User: How does a binder grip a site that mixes exposed backbone, hydrophobic side chains and charged lysines? My target is a ParB/Sulfiredoxin domain-containing protein from Campylobacterota.

Target: MPKQQVGEEIEIYPNGVFTFFISKILEDIKSGHFKPKKQRINLEKWIKTHYHSPDSLDENHLKIADTSKPIIQAEIKIGKFEIIDGNHRFEKALREGKKTINSYKIYGEELVPYFYDQKGYACFVKYWNSKLEDA

Starting minibinder: GRIRRLRRRVRRLFERLYRSLSPEERGFSLMRRIRRALKSGSGEEDAVRIAAEGYDRGEFSAFRRSSELSLDQMVLDQEFVMAIKDYKAEAQ

Expert: It has to cover nonpolar surface while giving polar groups partners to replace the water they lose. Every structure here is modeled, so each effect on binding is a prediction, not a measurement. Each variant is built on, and compared with, the best design so far.

User: What do the binder mutations D56->P, R64->Y and V75->I do?

Expert: D56 in helix 4 hydrogen-bonds to target Y51 and S53, R64 in helix 5 bonds to the target's N15 and G16 backbone, and V75 in helix 6 touches target K126. Predicted affinity decreases sharply, and no reliable bound arrangement emerges. Proline may distort its helix, and tyrosine may miss arginine's bonds.

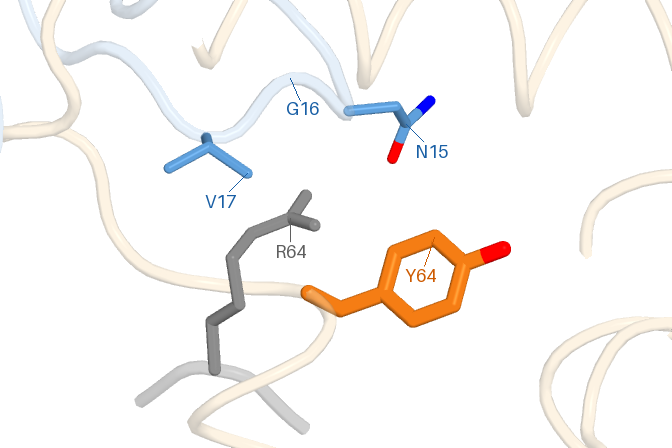
R64->Y overlaid on the earlier pose, with the old side chain gray, the new orange, and target N15, G16 and V17 blue. Here and below, any dashes link polar atoms that lie close in one sampled model; some don't hold up in repeat predictions, and the text doesn't count them.

User: What about L71->N, E79->D and M82->A?

Expert: In helix 6, L71 covers target A122, C123 and K126, E79 meets target Y127 and salt-bridges K131, and M82 grazes target Y13, E82 and Y127. This variant is predicted to diminish binding greatly. Its placement is uncertain, but lost hydrophobic cover and a shorter acid could both contribute.

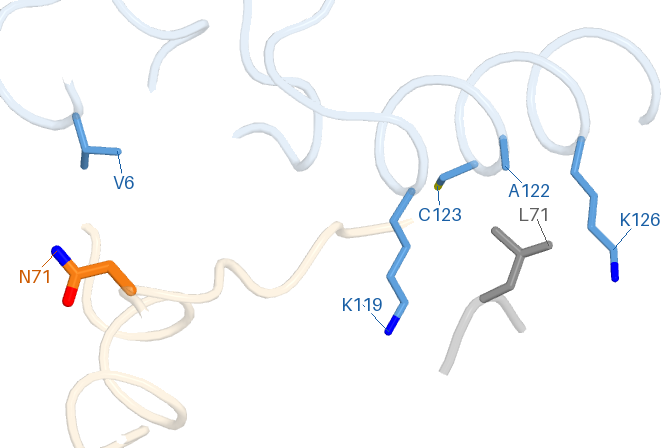
L71->N overlaid on the earlier pose, near target A122, C123 and K126.

User: And L69->Q, Q78->K and Q92->N?

Expert: Loop residue L69 bonds through its backbone to target K119. Q78 in helix 6 bonds to the target's V17 backbone, against F18 and Y127. Terminal Q92 bonds to the target's I47 and H50 backbone. Predicted affinity decreases steeply, leaving no dependable complex. Lysine may put a charge in poorly hydrated surroundings.

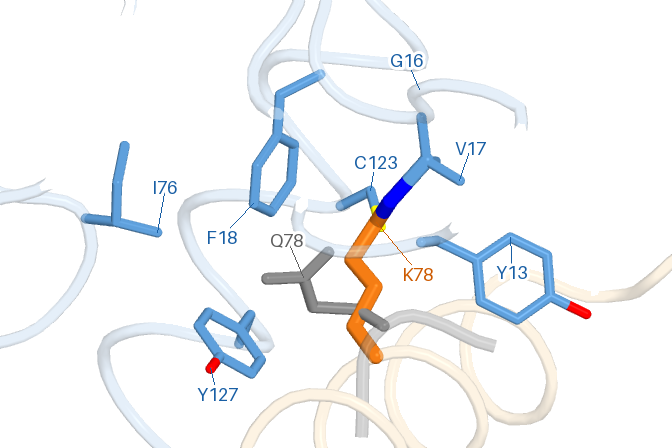
Q78->K among target V17, F18 and Y127.

User: How does Y55->Q fare with Q92->V?

Expert: Y55 in helix 4 lies against target N15 and Y51, while Q92 holds the target backbone near H50. The pair is predicted to diminish binding severely, with no clear docking. Losing an aromatic ring and a bonding amide may loosen both contacts.

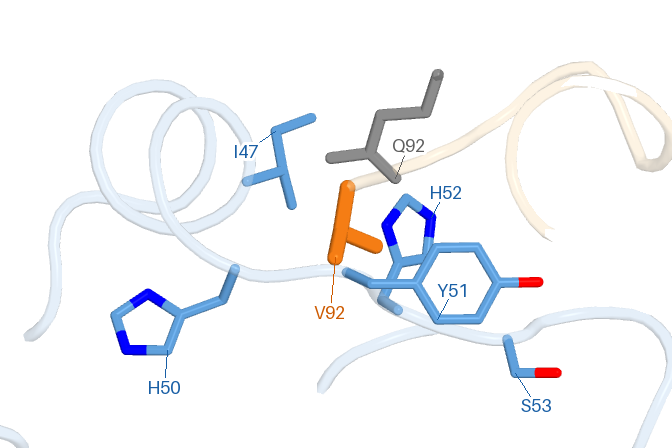
Q92->V overlaid on the earlier pose, near target I47, H50 and Y51.

User: What happens with Y55->V, L69->D and V75->I?

Expert: Y55 contacts target N15 and Y51, L69 target K119, and V75 target K126. Predicted affinity decreases. D69 keeps the backbone bond and I75 adds target C123 and Y127, but V55 only brushes target N15. The missing ring may outweigh the added packing.

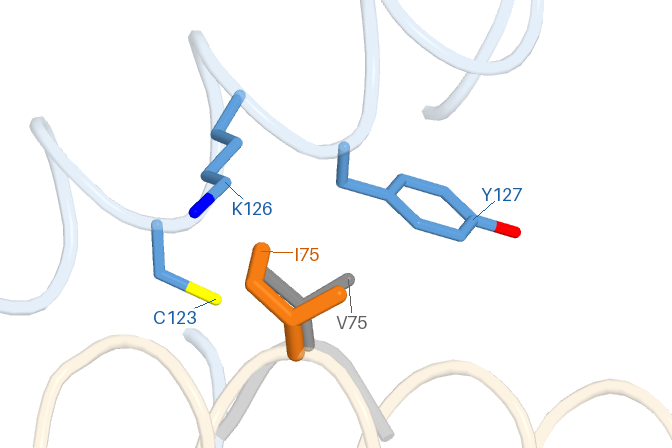
V75->I beside target C123, K126 and Y127.

User: What of Q78->R, E79->L and A89->V?

Expert: Q78 holds the target's V17 backbone, E79 pairs with target K131, and A89 in helix 6 touches target H50 and Y51. Together they are predicted to diminish binding greatly, with no trustworthy placement. Arginine may fit poorly, and leucine cannot form the salt bridge.

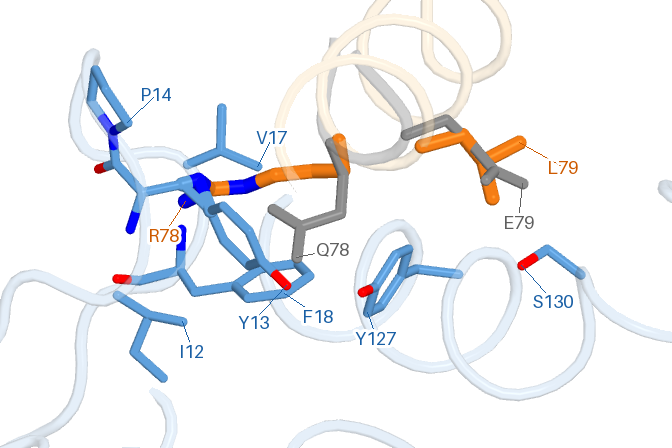
Q78->R and E79->L near target V17, F18 and Y127.

User: And R9->I, V75->I and K88->F?

Expert: R9 in helix 1 sits near like-charged target K131, V75 touches target K126, and K88 in helix 6 hydrogen-bonds to target Y51. Predicted affinity decreases greatly. I9 makes no lasting contact, I75 adds target C123, and F88 meets target Y51 without the bond. Binder Y55 loses its bond to target N15 and its contact with Y51, possibly explaining the drop.

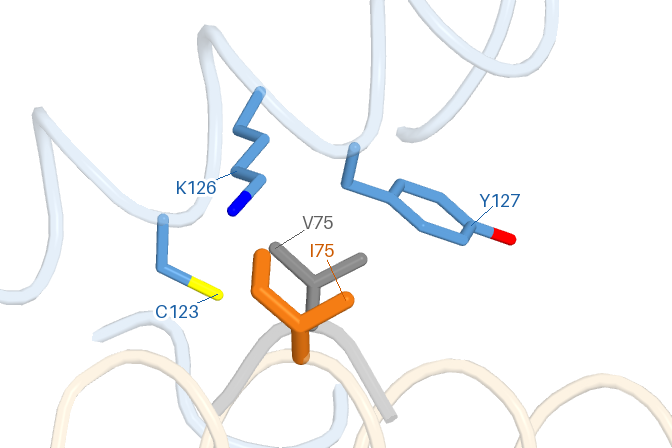
V75->I near target C123, K126 and Y127.

User: What do E68->N and V81->I do?

Expert: Loop residue E68 has no lasting target contact, and V81 in helix 6 rests on target N15. Predicted affinity increases, making this the best design so far. N68 brushes target K119, I81 grazes target N15, and binder S61 gains a bond to the N15 backbone. The benefit may be indirect, since both new side chains touch so lightly.

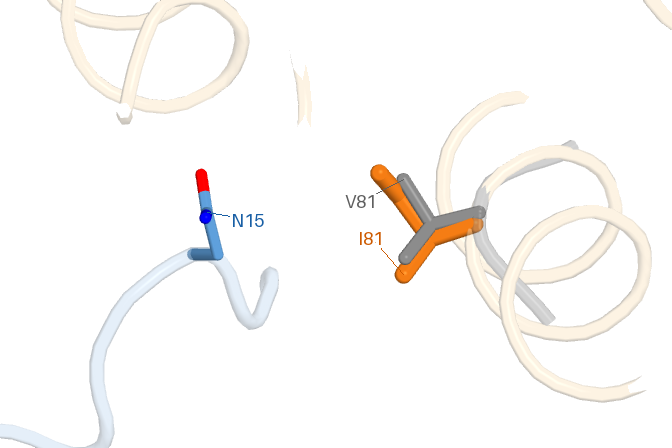
V81->I beside target N15.

User: How about E59->F, S61->A and R64->N?

Expert: In helix 5, E59 skims target N15, S61 bonds to its backbone, and R64 bonds to the target's N15 and G16 backbone. This variant is predicted to diminish binding sharply, and its docking is unresolved. Removing the hydroxyl and shortening the arginine may leave that backbone without partners.

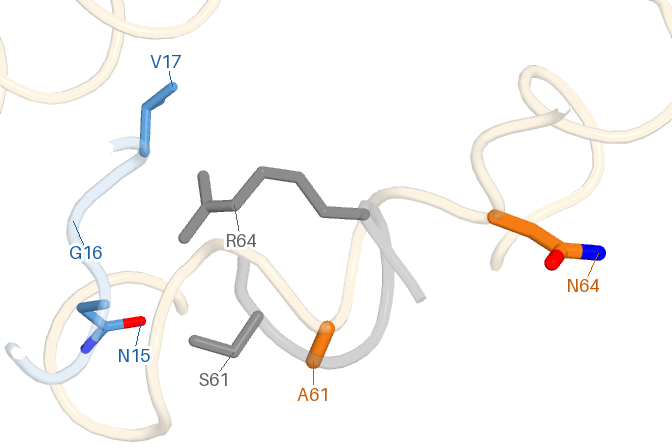
R64->N and S61->A overlaid on the earlier pose, near target N15, G16 and V17.

User: And D56->N, D77->Q and A89->L?

Expert: D56 bonds to target Y51 and S53, D77 in helix 6 touches target V17, and A89 meets target H50 and Y51. These mutations are predicted to boost binding and are carried forward. N56 keeps both bonds, Q77 reaches the target's N15 backbone, and L89 covers target T49 and H50. Neutral amides may be cheaper to bury than acids, though no mutation is isolated.

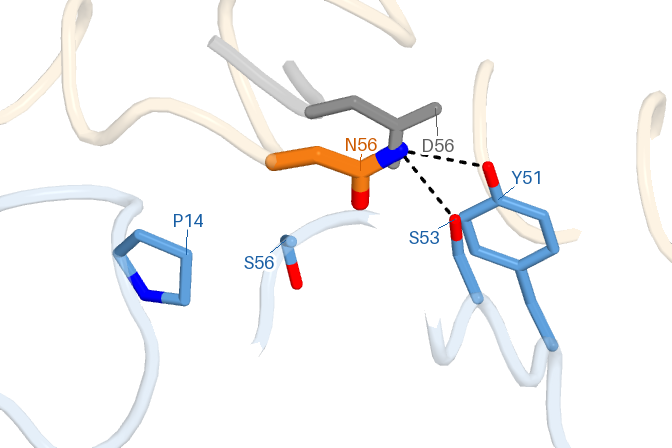
D56->N beside target Y51 and S53.

User: What about F60->L, S61->R and R65->L?

Expert: In helix 5, F60 and S61 now only graze target P14, N15 and G16, and R65 has no persistent partner. Predicted affinity is essentially unchanged, so the mutations are not kept. None of the replacements steadily engages the target, suggesting these positions contribute little here.

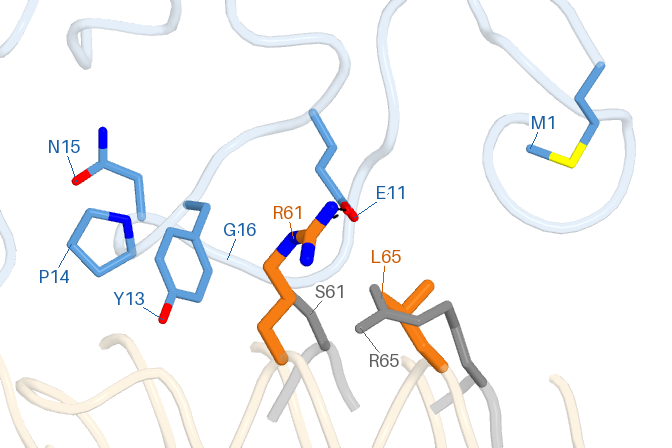
S61->R and R65->L near target P14, N15 and G16.

User: How do L69->T and K85->W fare?

Expert: L69 bonds through its backbone to target K119, while K85 in helix 6 touches target Y51 and salt-bridges target E82. Predicted affinity decreases. T69 retains the bond and W85 lies against target N15 and Y51, but that packing probably cannot replace the charge pair.

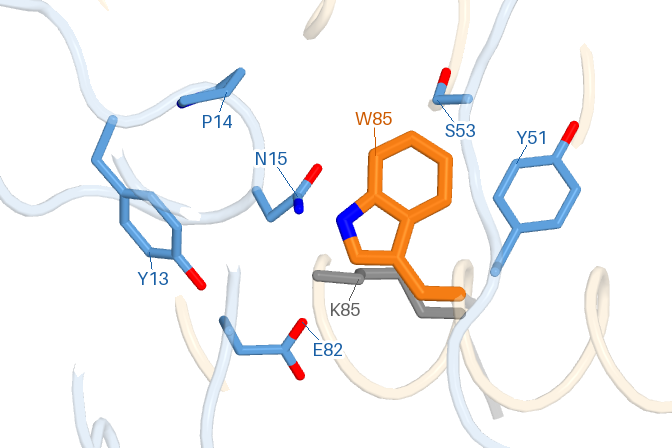
K85->W among target N15, Y51 and E82.

User: And A52->M, Y55->L and M74->V?

Expert: A52 in helix 4 brushes target Y51, Y55 covers target P14, N15 and Y51, and M74 in helix 6 spans target V17, K119 and C123. The set is predicted to diminish binding greatly. M52 presses on target Y51, but L55 keeps only target N15, and V74 only target C123. The smaller side chains apparently cannot bridge neighboring patches.

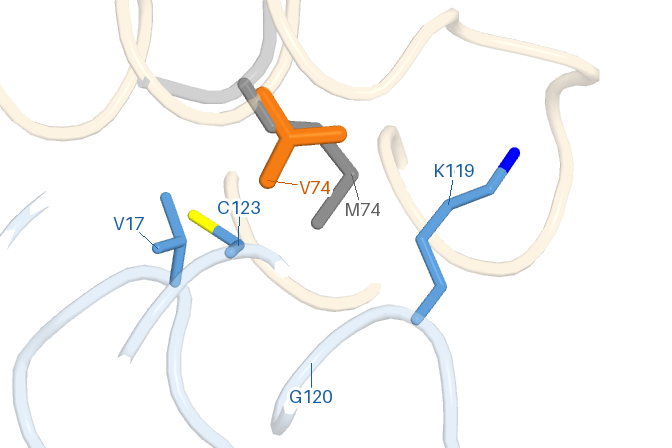
M74->V near target V17, K119 and C123.

User: What happens with S70->Q, D72->Y and K85->I?

Expert: Loop residue S70 skims target K119, D72 in helix 6 pairs with target K126, and K85 with target E82. Predicted affinity decreases steeply. Q70 and Y72 find no lasting partner, and I85 touches only target Y51. Losing both salt bridges is a likely cause.

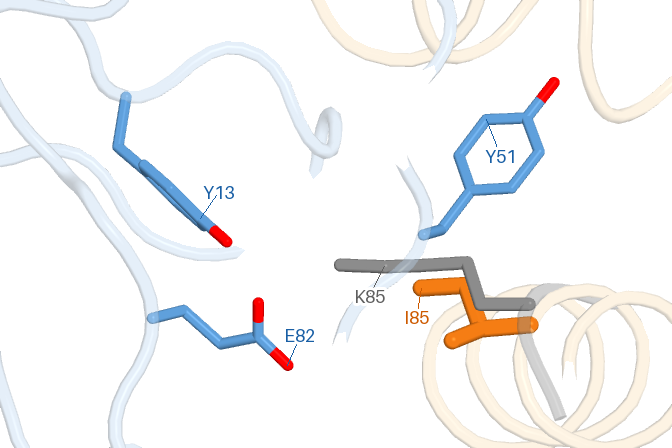
K85->I near target Y13, Y51 and E82.

User: How about S70->A, L71->V and K88->L?

Expert: S70 skims target K119, L71 covers target A122, C123 and K126, and K88 now rests on target Y51 without a hydrogen bond. Predicted affinity increases, and this becomes the best design so far. A70 still grazes target K119, V71 keeps target A122 and C123, and L88 lies on target Y51, which binder N56 and L89 now also press against. Leucine may suit that ring better than lysine, though the credit cannot be divided.

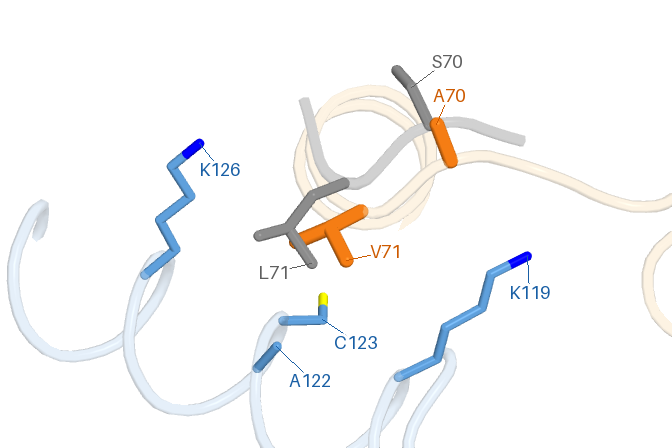
L71->V and S70->A near target K119, A122, C123 and K126.

User: And Q78->V with K85->F?

Expert: Q78 bonds to the target's V17 backbone beside F18 and Y127, and K85 pairs with target E82. The pair is predicted to diminish binding severely, giving no convincing complex. Neither replacement can make those polar interactions, which probably accounts for the loss.

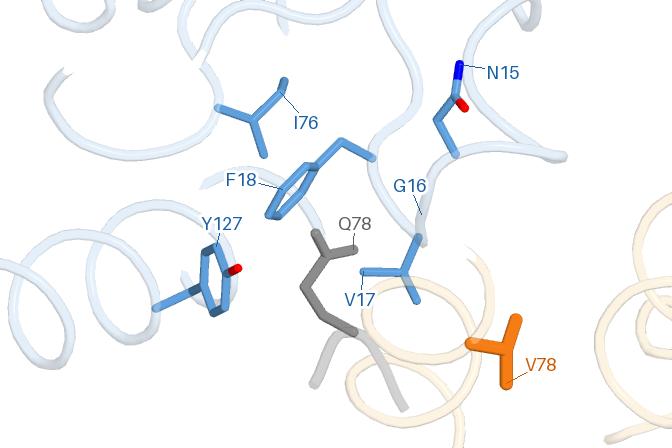
Q78->V overlaid on the earlier pose, near target V17, F18 and Y127.

User: What do V71->I and E79->Y do?

Expert: V71 touches target A122 and C123, while E79 meets target Y127 and salt-bridges K131. Predicted affinity stays about level, so neither is kept. I71 adds target K126, and Y79 bonds to target K77, S130 and the L132 backbone. These gains may merely offset the lost salt bridge.

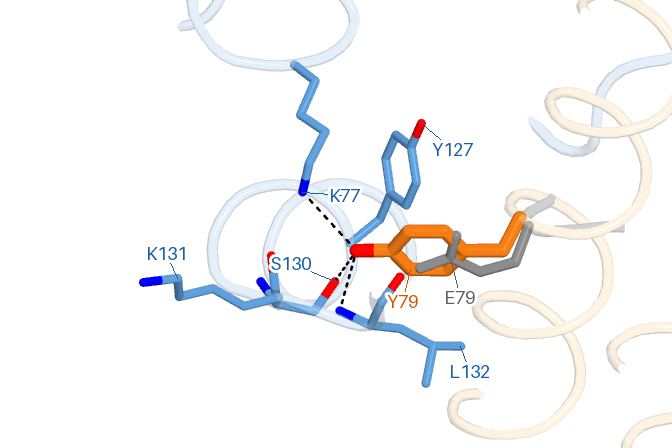
E79->Y among target K77, Y127, S130, K131 and L132.

User: Which design is best overall, and what does this target want?

Expert: The best carries D56->N, E68->N, S70->A, L71->V, D77->Q, V81->I, K88->L and A89->L. Its predicted affinity increases greatly over the start, with a confidently modeled interface.

Final design: GRIRRLRRRVRRLFERLYRSLSPEERGFSLMRRIRRALKSGSGEEDAVRIAAEGYNRGEFSAFRRSSNLAVDQMVLQQEFIMAIKDYLLEAQ

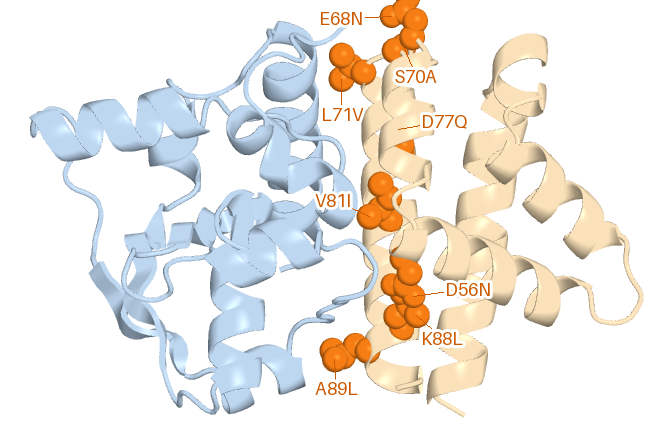
The final complex, with the target pale blue, the binder pale orange, and side chains that differ from the start as orange spheres.

The predictions favor an interface carried by binder helix 6, supported by aromatic Y55 and long, hydrogen-bonding R64 along the target's P14 to T19 stretch. They favor neutral amides at binder 56, 77 and 78, with Q78 holding the target's V17 backbone. Aliphatic side chains at 71 and 75 and a long M74 cover the patch around target C123, while leucines at 88 and 89 cover target Y51. Binder K85 pairs with target E82, and binder D72 with target K126. Position 79 appears to accept glutamate or tyrosine.

The predictions disfavor shrinking Y55 or M74, replacing R64 or Q78, and removing the charge at 72 or 85. Because mutations always come in groups here, each single-position preference remains an inference.